The target is an inorganic diphosphatase from Bacteroidota, possibly a single domain of it, with the sequence MINPWHDVSIGPNSPEYVTGVIEIPKGSKGKYELDKESGMLLLDRVLFSAVHYPANYGFIPQTFCEDHDPLDILIISQIDIPSMTLVKAKVIGVMRMIDGGEADDKIIAVAADDQSVNYYEDISELPPHLMKETHRFFRGL

The starting nanobody, numbered sequentially along its chain, is EVQLVESGGGVVQPGGSLRLSCVASRIDVETGIMAWYRQTPGNQRDWLATIWPGGHLLYADSVKGRFTVSRDNAKNTVYLQMNSLRPEDTALYYCRDALHGYWGQGTLVTVSS

Predicted complex (target, then binder):
Amino acid sequence: MINPWHDVSIGPNSPEYVTGVIEIPKGSKGKYELDKESGMLLLDRVLFSAVHYPANYGFIPQTFCEDHDPLDILIISQIDIPSMTLVKAKVIGVMRMIDGGEADDKIIAVAADDQSVNYYEDISELPPHLMKETHRFFRGL
Amino acid sequence: EVQLVESGGGVVQPGGSLRLSCVASRIDVETGIMAWYRQTPGNQRDWLATIWPGGHLLYADSVKGRFTVSRDNAKNTVYLQMNSLRPEDTALYYCRDALHGYWGQGTLVTVSS
Repeated sequence: MINPWHDVSIGPNSPEYVTGVIEIPKGSKGKYELDKESGMLLLDRVLFSAVHYPANYGFIPQTFCEDHDPLDILIISQIDIPSMTLVKAKVIGVMRMIDGGEADDKIIAVAADDQSVNYYEDISELPPHLMKETHRFFRGL
Repeated sequence: EVQLVESGGGVVQPGGSLRLSCVASRIDVETGIMAWYRQTPGNQRDWLATIWPGGHLLYADSVKGRFTVSRDNAKNTVYLQMNSLRPEDTALYYCRDALHGYWGQGTLVTVSS
């Protein structure tokens, strides 16, 4: 079995472009996490109310932080991308978050092959409400 | 204006070690996407390693296990620890703020007996 944290190629043109592994599709009420031991998705919880993921969410393979989870990435696309899909992503910024007193930064990227979004070069070019909604979502999660 | 200043290069024998430093100004290395590259004459700059926000690390296969990136946020500095150096590691080494596209001037590493 392929281990998504270690065996998935980082792709060419890192760090401006990365491979993202999707855990949670845009619009999901399910919070899924890749289970390191089994290599399968684990349903961590179902979000309460009408809150849903504002973009496709996952991780960048082969990234390490003091034996913690791989680096989180949000991949903006016009489509909901199924879990366990590899996506070539263009990095356009970082969203800084604090969770439980620790930094919980999210890499913000666009799907490189989605022409509706791939012209963005910087997070400041995104529709302003998108980043406000995204930040509010993760603060309330 | 953003400035990145690399230092620590020099001449070392094969099998030796060097530690490179990159001091940043007008950007914060803690929140940045900071990367190391190297270049030999006539070739493109090759990516070696990235330290991401939160301290996550990513290495090119060519240096994995031999090179280690770290940072000191208080000094706004990123380091590249290079061990088990080989003659083919001889190059001009650059620090880069990959999010904004800024480059340092580079520091030369020569590995020869």

All structures and binding effects described here are computed rather than measured.

The first variant mutates binder glutamate 30 to aspartate and threonine 50 to tyrosine. Glu30, in CDR1, has no stable contact, while Thr50, in CDR2, rests on target Pro15. Following these mutations, the target is predicted to be bound far worse than by the starting design, which remains the incumbent. Asp30 grazes target Arg96, and Tyr50 meets target Pro15 and Ser14, hydrogen-bonding to the serine backbone. Binder Ile33 and Trp47 lose contacts, so the ring may crowd its neighbours.

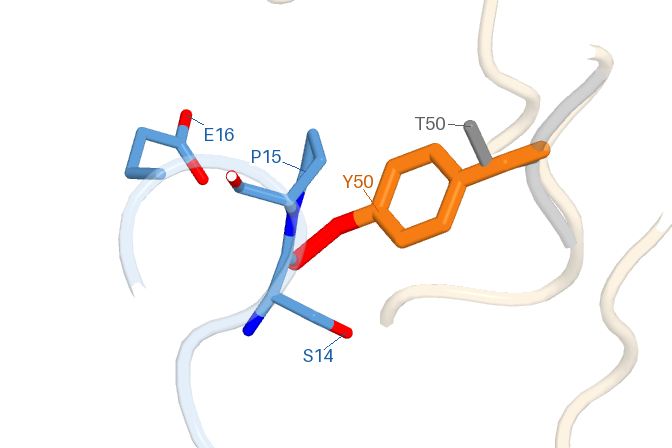
Threonine 50 to tyrosine near target Ser14 and Pro15, with the old side chain gray, the new one orange and target residues blue. The close-ups each come from a single predicted structure, whose polar contacts are dashed; only those that persist from model to model count as bonds in the text.

The next variant changes tryptophan 52 to tyrosine and glycine 55 to serine, both in CDR2. Trp52 lies against target Pro15, Val18, Ile60, Leu71, Val91 and Ile107; Gly55 skims target Phe64 and Cys65. Relative to the incumbent, the pair is expected to bind worse. Ser55 only brushes Cys65, and Tyr52 retains just Leu71 and Ile107, suggesting that it underfills this hydrophobic pocket.

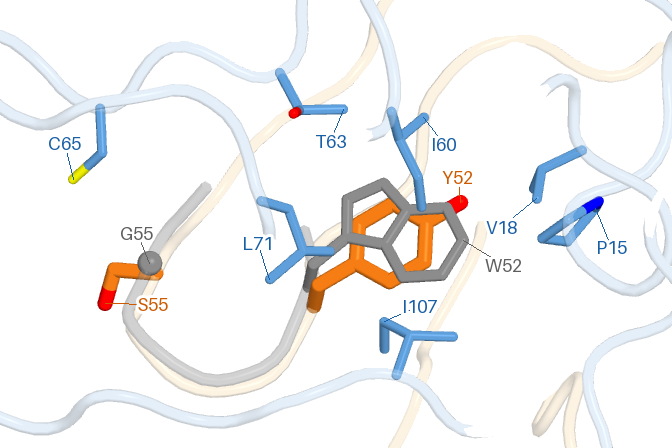
Tryptophan 52 to tyrosine and glycine 55 to serine, with target Cys65, Leu71 and Ile107.

Isoleucine 33 to leucine is combined with proline 53 to serine. Ile33 in CDR1 touches target Pro15 and Val94, and Pro53 in CDR2 touches target Val94, Asp105 and Ile107. The computed verdict is much worsened binding. Leu33 keeps only Pro15, and Ser53 only Asp105, now with a hydrogen bond. That bond apparently cannot replace the lost nonpolar packing.

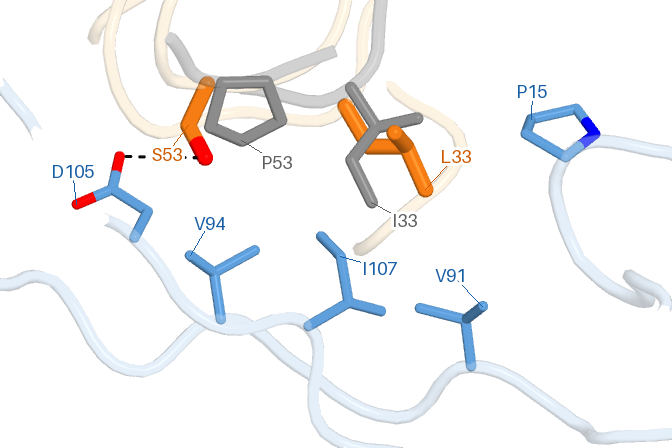
Isoleucine 33 to leucine and proline 53 to serine, with target Pro15, Val94 and Asp105.

Another variant pairs tyrosine 59 to asparagine with leucine 99 to phenylalanine. Tyr59 in CDR2 grazes target Ile10, and Leu99 in CDR3 sits on target Gly93. With both mutations, the target is predicted to be bound worse. Asn59 still grazes Ile10, while Phe99 adds target Ile92 and Asp122, so the contacts do not explain the decline.

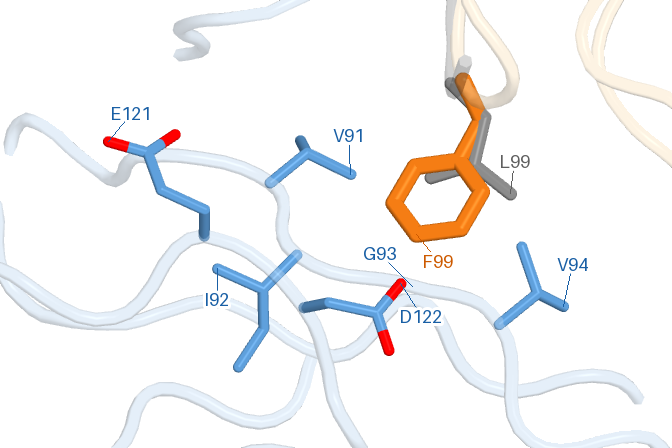
Leucine 99 to phenylalanine beside target Ile92, Gly93 and Asp122.

Proline 53 to alanine accompanies binder arginine 96 to lysine. The proline contacts target Val94, Asp105 and Ile107; the CDR3 arginine forms a salt bridge with target Glu16. This variant is expected to bind about as well as the incumbent, which stays. Lys96 preserves the bridge and Ala53 gives up only Ile107, so both seem adequate substitutes.

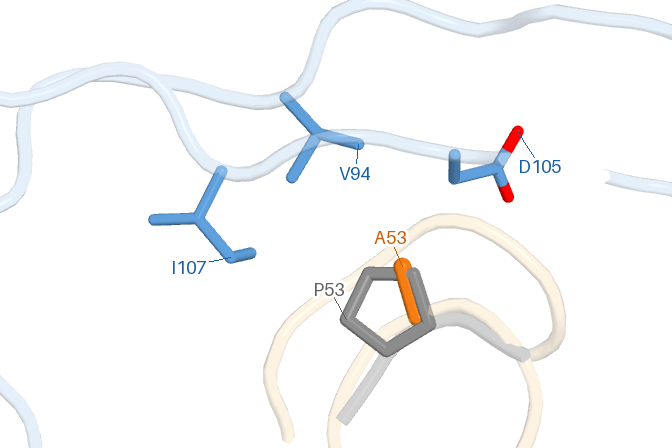
Proline 53 to alanine among target Val94, Asp105 and Ile107.

Leucine 58 to isoleucine is tested with binder arginine 96 to histidine. Leu58 in CDR2 meets target Ile10, Gln62 and Thr63, and the arginine pairs with target Glu16. The modelled verdict is improved binding, and this variant becomes the incumbent. Ile58 keeps the same partners, and His96 hydrogen-bonds to Glu16. Binder Glu30 gains a salt bridge with target Arg96, although binder Trp47 and Lys64 lose contacts. The new bridge may help, but neither mutation can be credited alone.

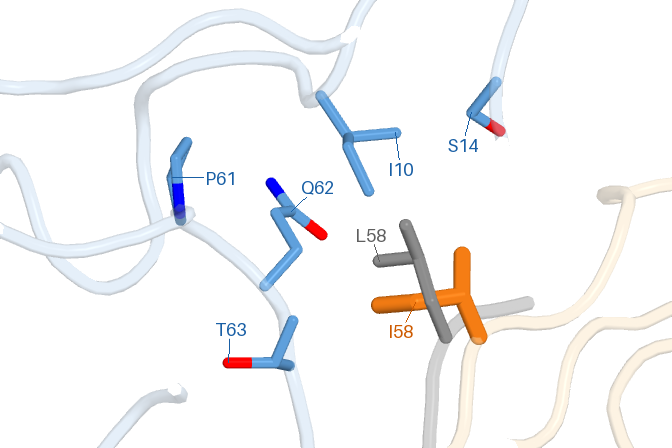
Leucine 58 to isoleucine beside target Ile10, Gln62 and Thr63.

Isoleucine 58 to valine then shortens the side chain facing target Ile10, Gln62 and Thr63. Following this mutation, the target is predicted to be bound better, and Val58 joins His96 in the new incumbent. Its partners are unchanged and leave the gain unexplained, though a compact branched residue may fit more easily.

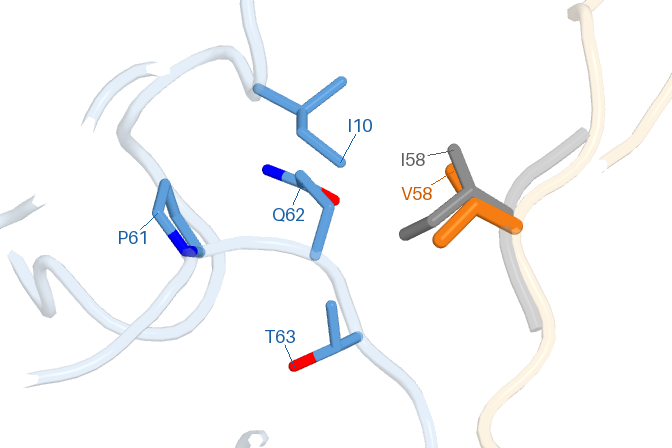
Isoleucine 58 to valine beside target Ile10, Gln62 and Thr63.

The following variant mutates isoleucine 33 to tyrosine and tryptophan 52 to leucine. Both original residues touch target Pro15, with Ile33 also on target Val94 and Trp52 in the hydrophobic pocket. Relative to the incumbent, predicted binding is far worse. No reliable pose emerges; an underfilled pocket, crowding at position 33, or both could be responsible.

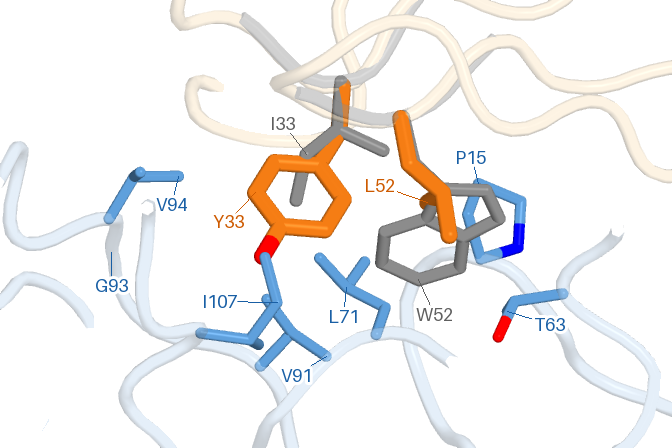
Isoleucine 33 to tyrosine and tryptophan 52 to leucine, overlaid on the earlier pose near target Pro15, Leu71 and Val94.

Leucine 57 to tyrosine alters a CDR2 residue that only skims target Gln62 and Phe64. The computed verdict is roughly steady binding, and Leu57 is kept. Tyr57 packs against Phe64 and makes a main-chain hydrogen bond with it. Binder His56 gains target Pro70 while Val58 loses target Thr63, so gains and losses may cancel.

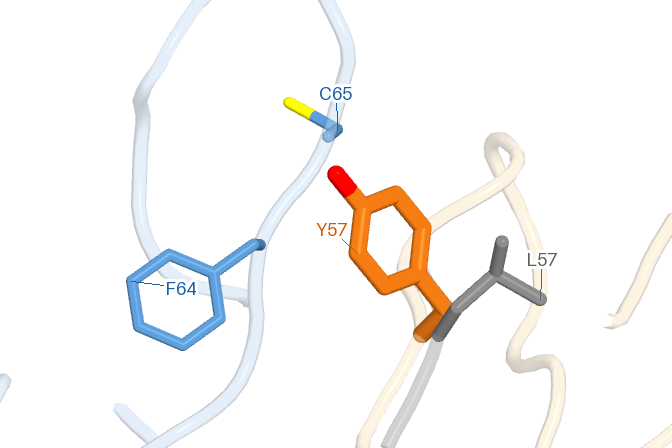
Leucine 57 to tyrosine beside target Phe64 and Cys65.

Tryptophan 52 to phenylalanine comes with alanine 98 to glycine, changing the pocket residue and a CDR3 contact with target Pro15. With these mutations, the target is expected to be bound far worse. Phe52 holds only target Val18 and Leu71, and Gly98 hardly reaches Pro15. Binder framework residues Tyr37 and Trp47 gain contacts along target residues 13 to 15, apparently without offsetting the lost packing.

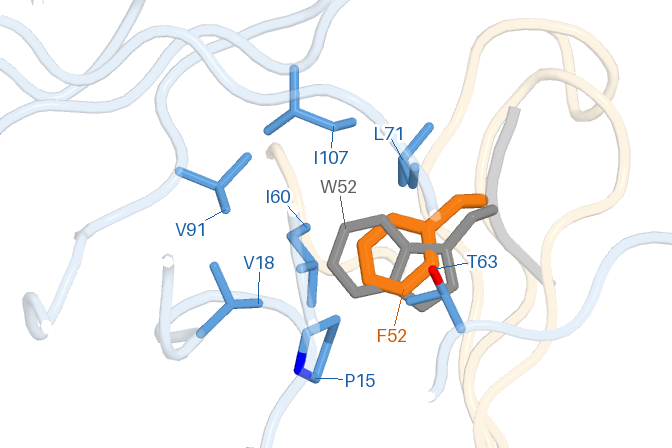
Tryptophan 52 to phenylalanine among target Val18, Leu71 and Ile107.

Tryptophan 52 to aspartate is paired with leucine 99 to phenylalanine, at the hydrophobic pocket and target Gly93 respectively. Against the incumbent, this variant is predicted to bind far worse. It yields no dependable pose. Placing a short, charged side chain among nonpolar ones is probably costly, though Phe99 may contribute.

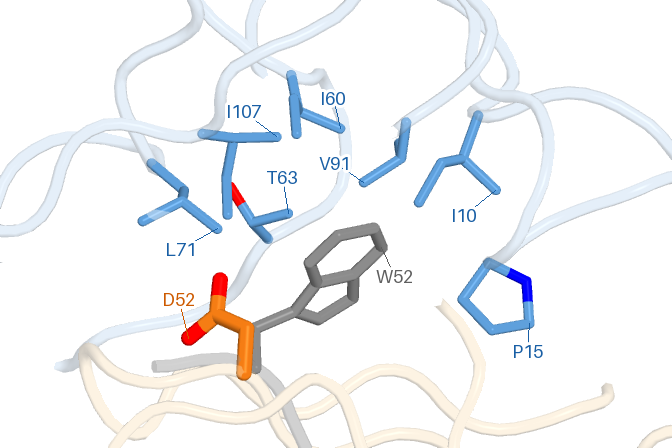
Tryptophan 52 to aspartate, overlaid on the earlier pose near target Ile60, Leu71 and Val91.

Glycine 55 to leucine adds a side chain where the incumbent has no stable contact. The modelled verdict is essentially steady binding, and Gly55 stays. Leu55 merely brushes target Cys65, while binder His56 shifts its hydrogen bond from the backbone of target Asp69 to that of Thr63. Position 55 probably lies outside the closely packed surface.

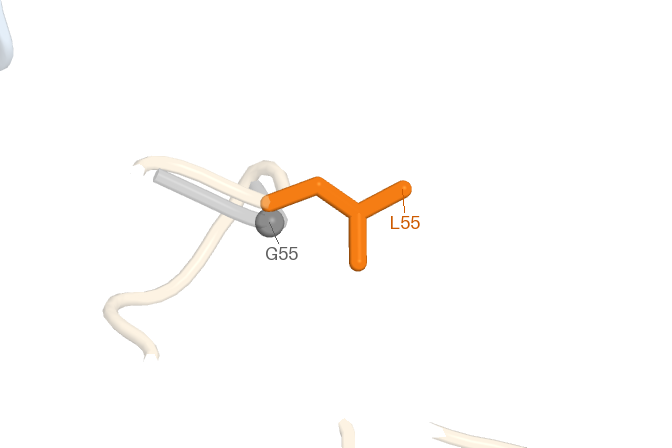
Glycine 55 to leucine, with no target residue near enough to be drawn.

Tryptophan 52 to phenylalanine is now made alone, replacing the indole that spans the pocket from target Pro15 to Ile107. Following this mutation, the target is predicted to be bound far worse. Phe52 retains only target Leu71, and binder Ile33 loses Pro15. Aromatic character is evidently insufficient: the pocket seems to need the indole's size and shape.

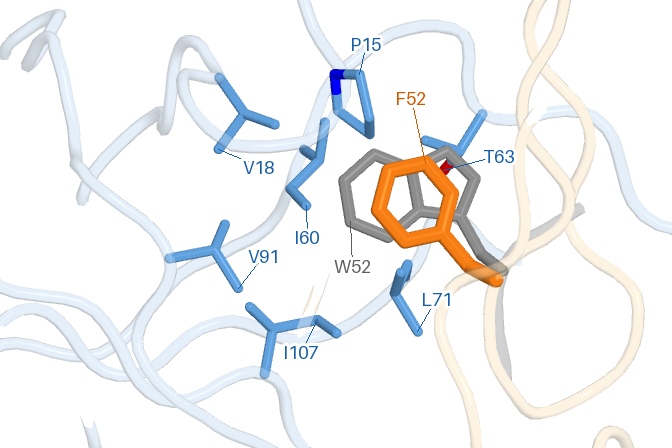
Tryptophan 52 to phenylalanine among target Pro15, Ile60 and Leu71.

Threonine 31 to tryptophan enlarges a CDR1 residue lying against target Arg96. Relative to the incumbent, it is expected to bind far worse. Trp31 still contacts that arginine, so the contacts offer no explanation, although the bulk may strain the loop.

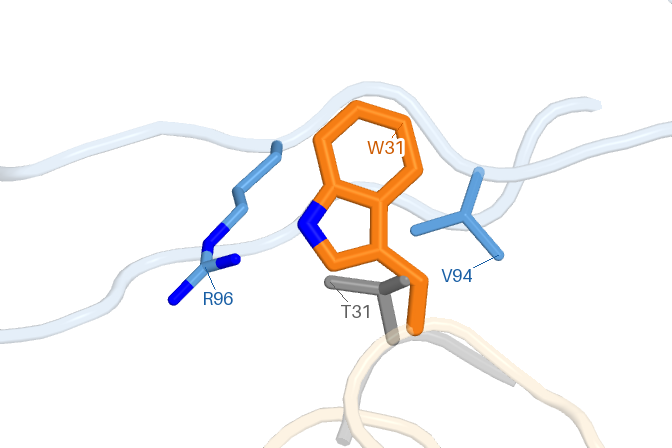
Threonine 31 to tryptophan beside target Val94 and Arg96.

Threonine 50 to methionine lengthens a residue resting on target Pro15. The computed verdict is greatly worsened binding. The variant has no trustworthy pose. Together with the earlier tyrosine variant, this suggests little room at position 50.

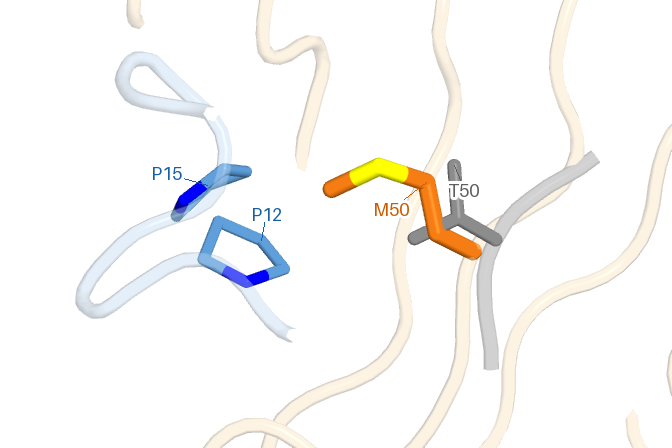
Threonine 50 to methionine near target Pro12 and Pro15.

Alanine 35 to proline changes a CDR1 residue in faint contact with target Pro15. With it, the target is predicted to be bound about as well as by the incumbent, which is retained. Pro35 packs against Pro15 as binder Ala98 loses it, plausibly an even exchange.

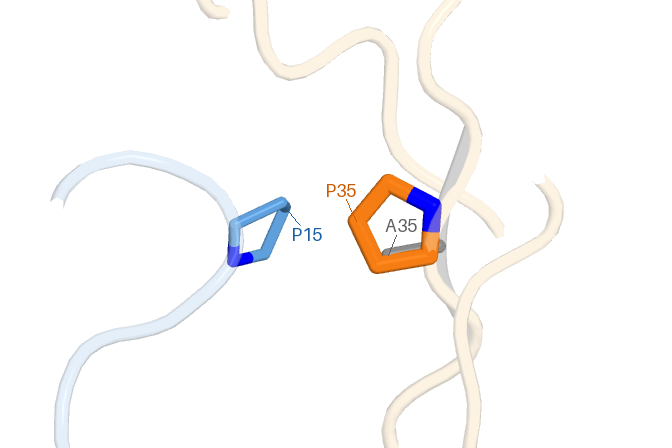
Alanine 35 to proline beside target Pro15.

The best design overall carries leucine 58 to valine and arginine 96 to histidine. It has a confidently modelled interface and is predicted to bind better than the start. Its sequence is EVQLVESGGGVVQPGGSLRLSCVASRIDVETGIMAWYRQTPGNQRDWLATIWPGGHLVYADSVKGRFTVSRDNAKNTVYLQMNSLRPEDTALYYCHDALHGYWGQGTLVTVSS

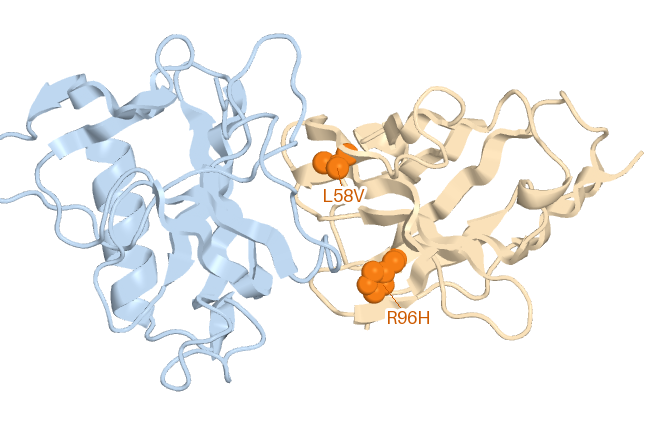
The final complex, with the target pale blue, the binder pale orange and the mutated side chains as orange spheres.

The predictions favor, above all, tryptophan at binder position 52, filling the target pocket of Pro15, Val18, Ile60, Leu71, Val91 and Ile107. Around it they favor close-fitting side chains: Thr50, Ile33 and Ala98 on target Pro15, proline or perhaps alanine at 53 against target Val94, Leu99 on target Gly93, and valine at 58 beside target Ile10. Polar contacts complete the modelled interface, with binder Glu30 paired to target Arg96, His96 to target Glu16, and His56 to the backbone of target Asp69. Positions 35, 55 and 57 tolerate the substitutions tried without predicted benefit. The predictions argue against smaller residues at 52, added bulk at 31 or 50, and, less certainly, trading nonpolar packing for a hydrogen bond.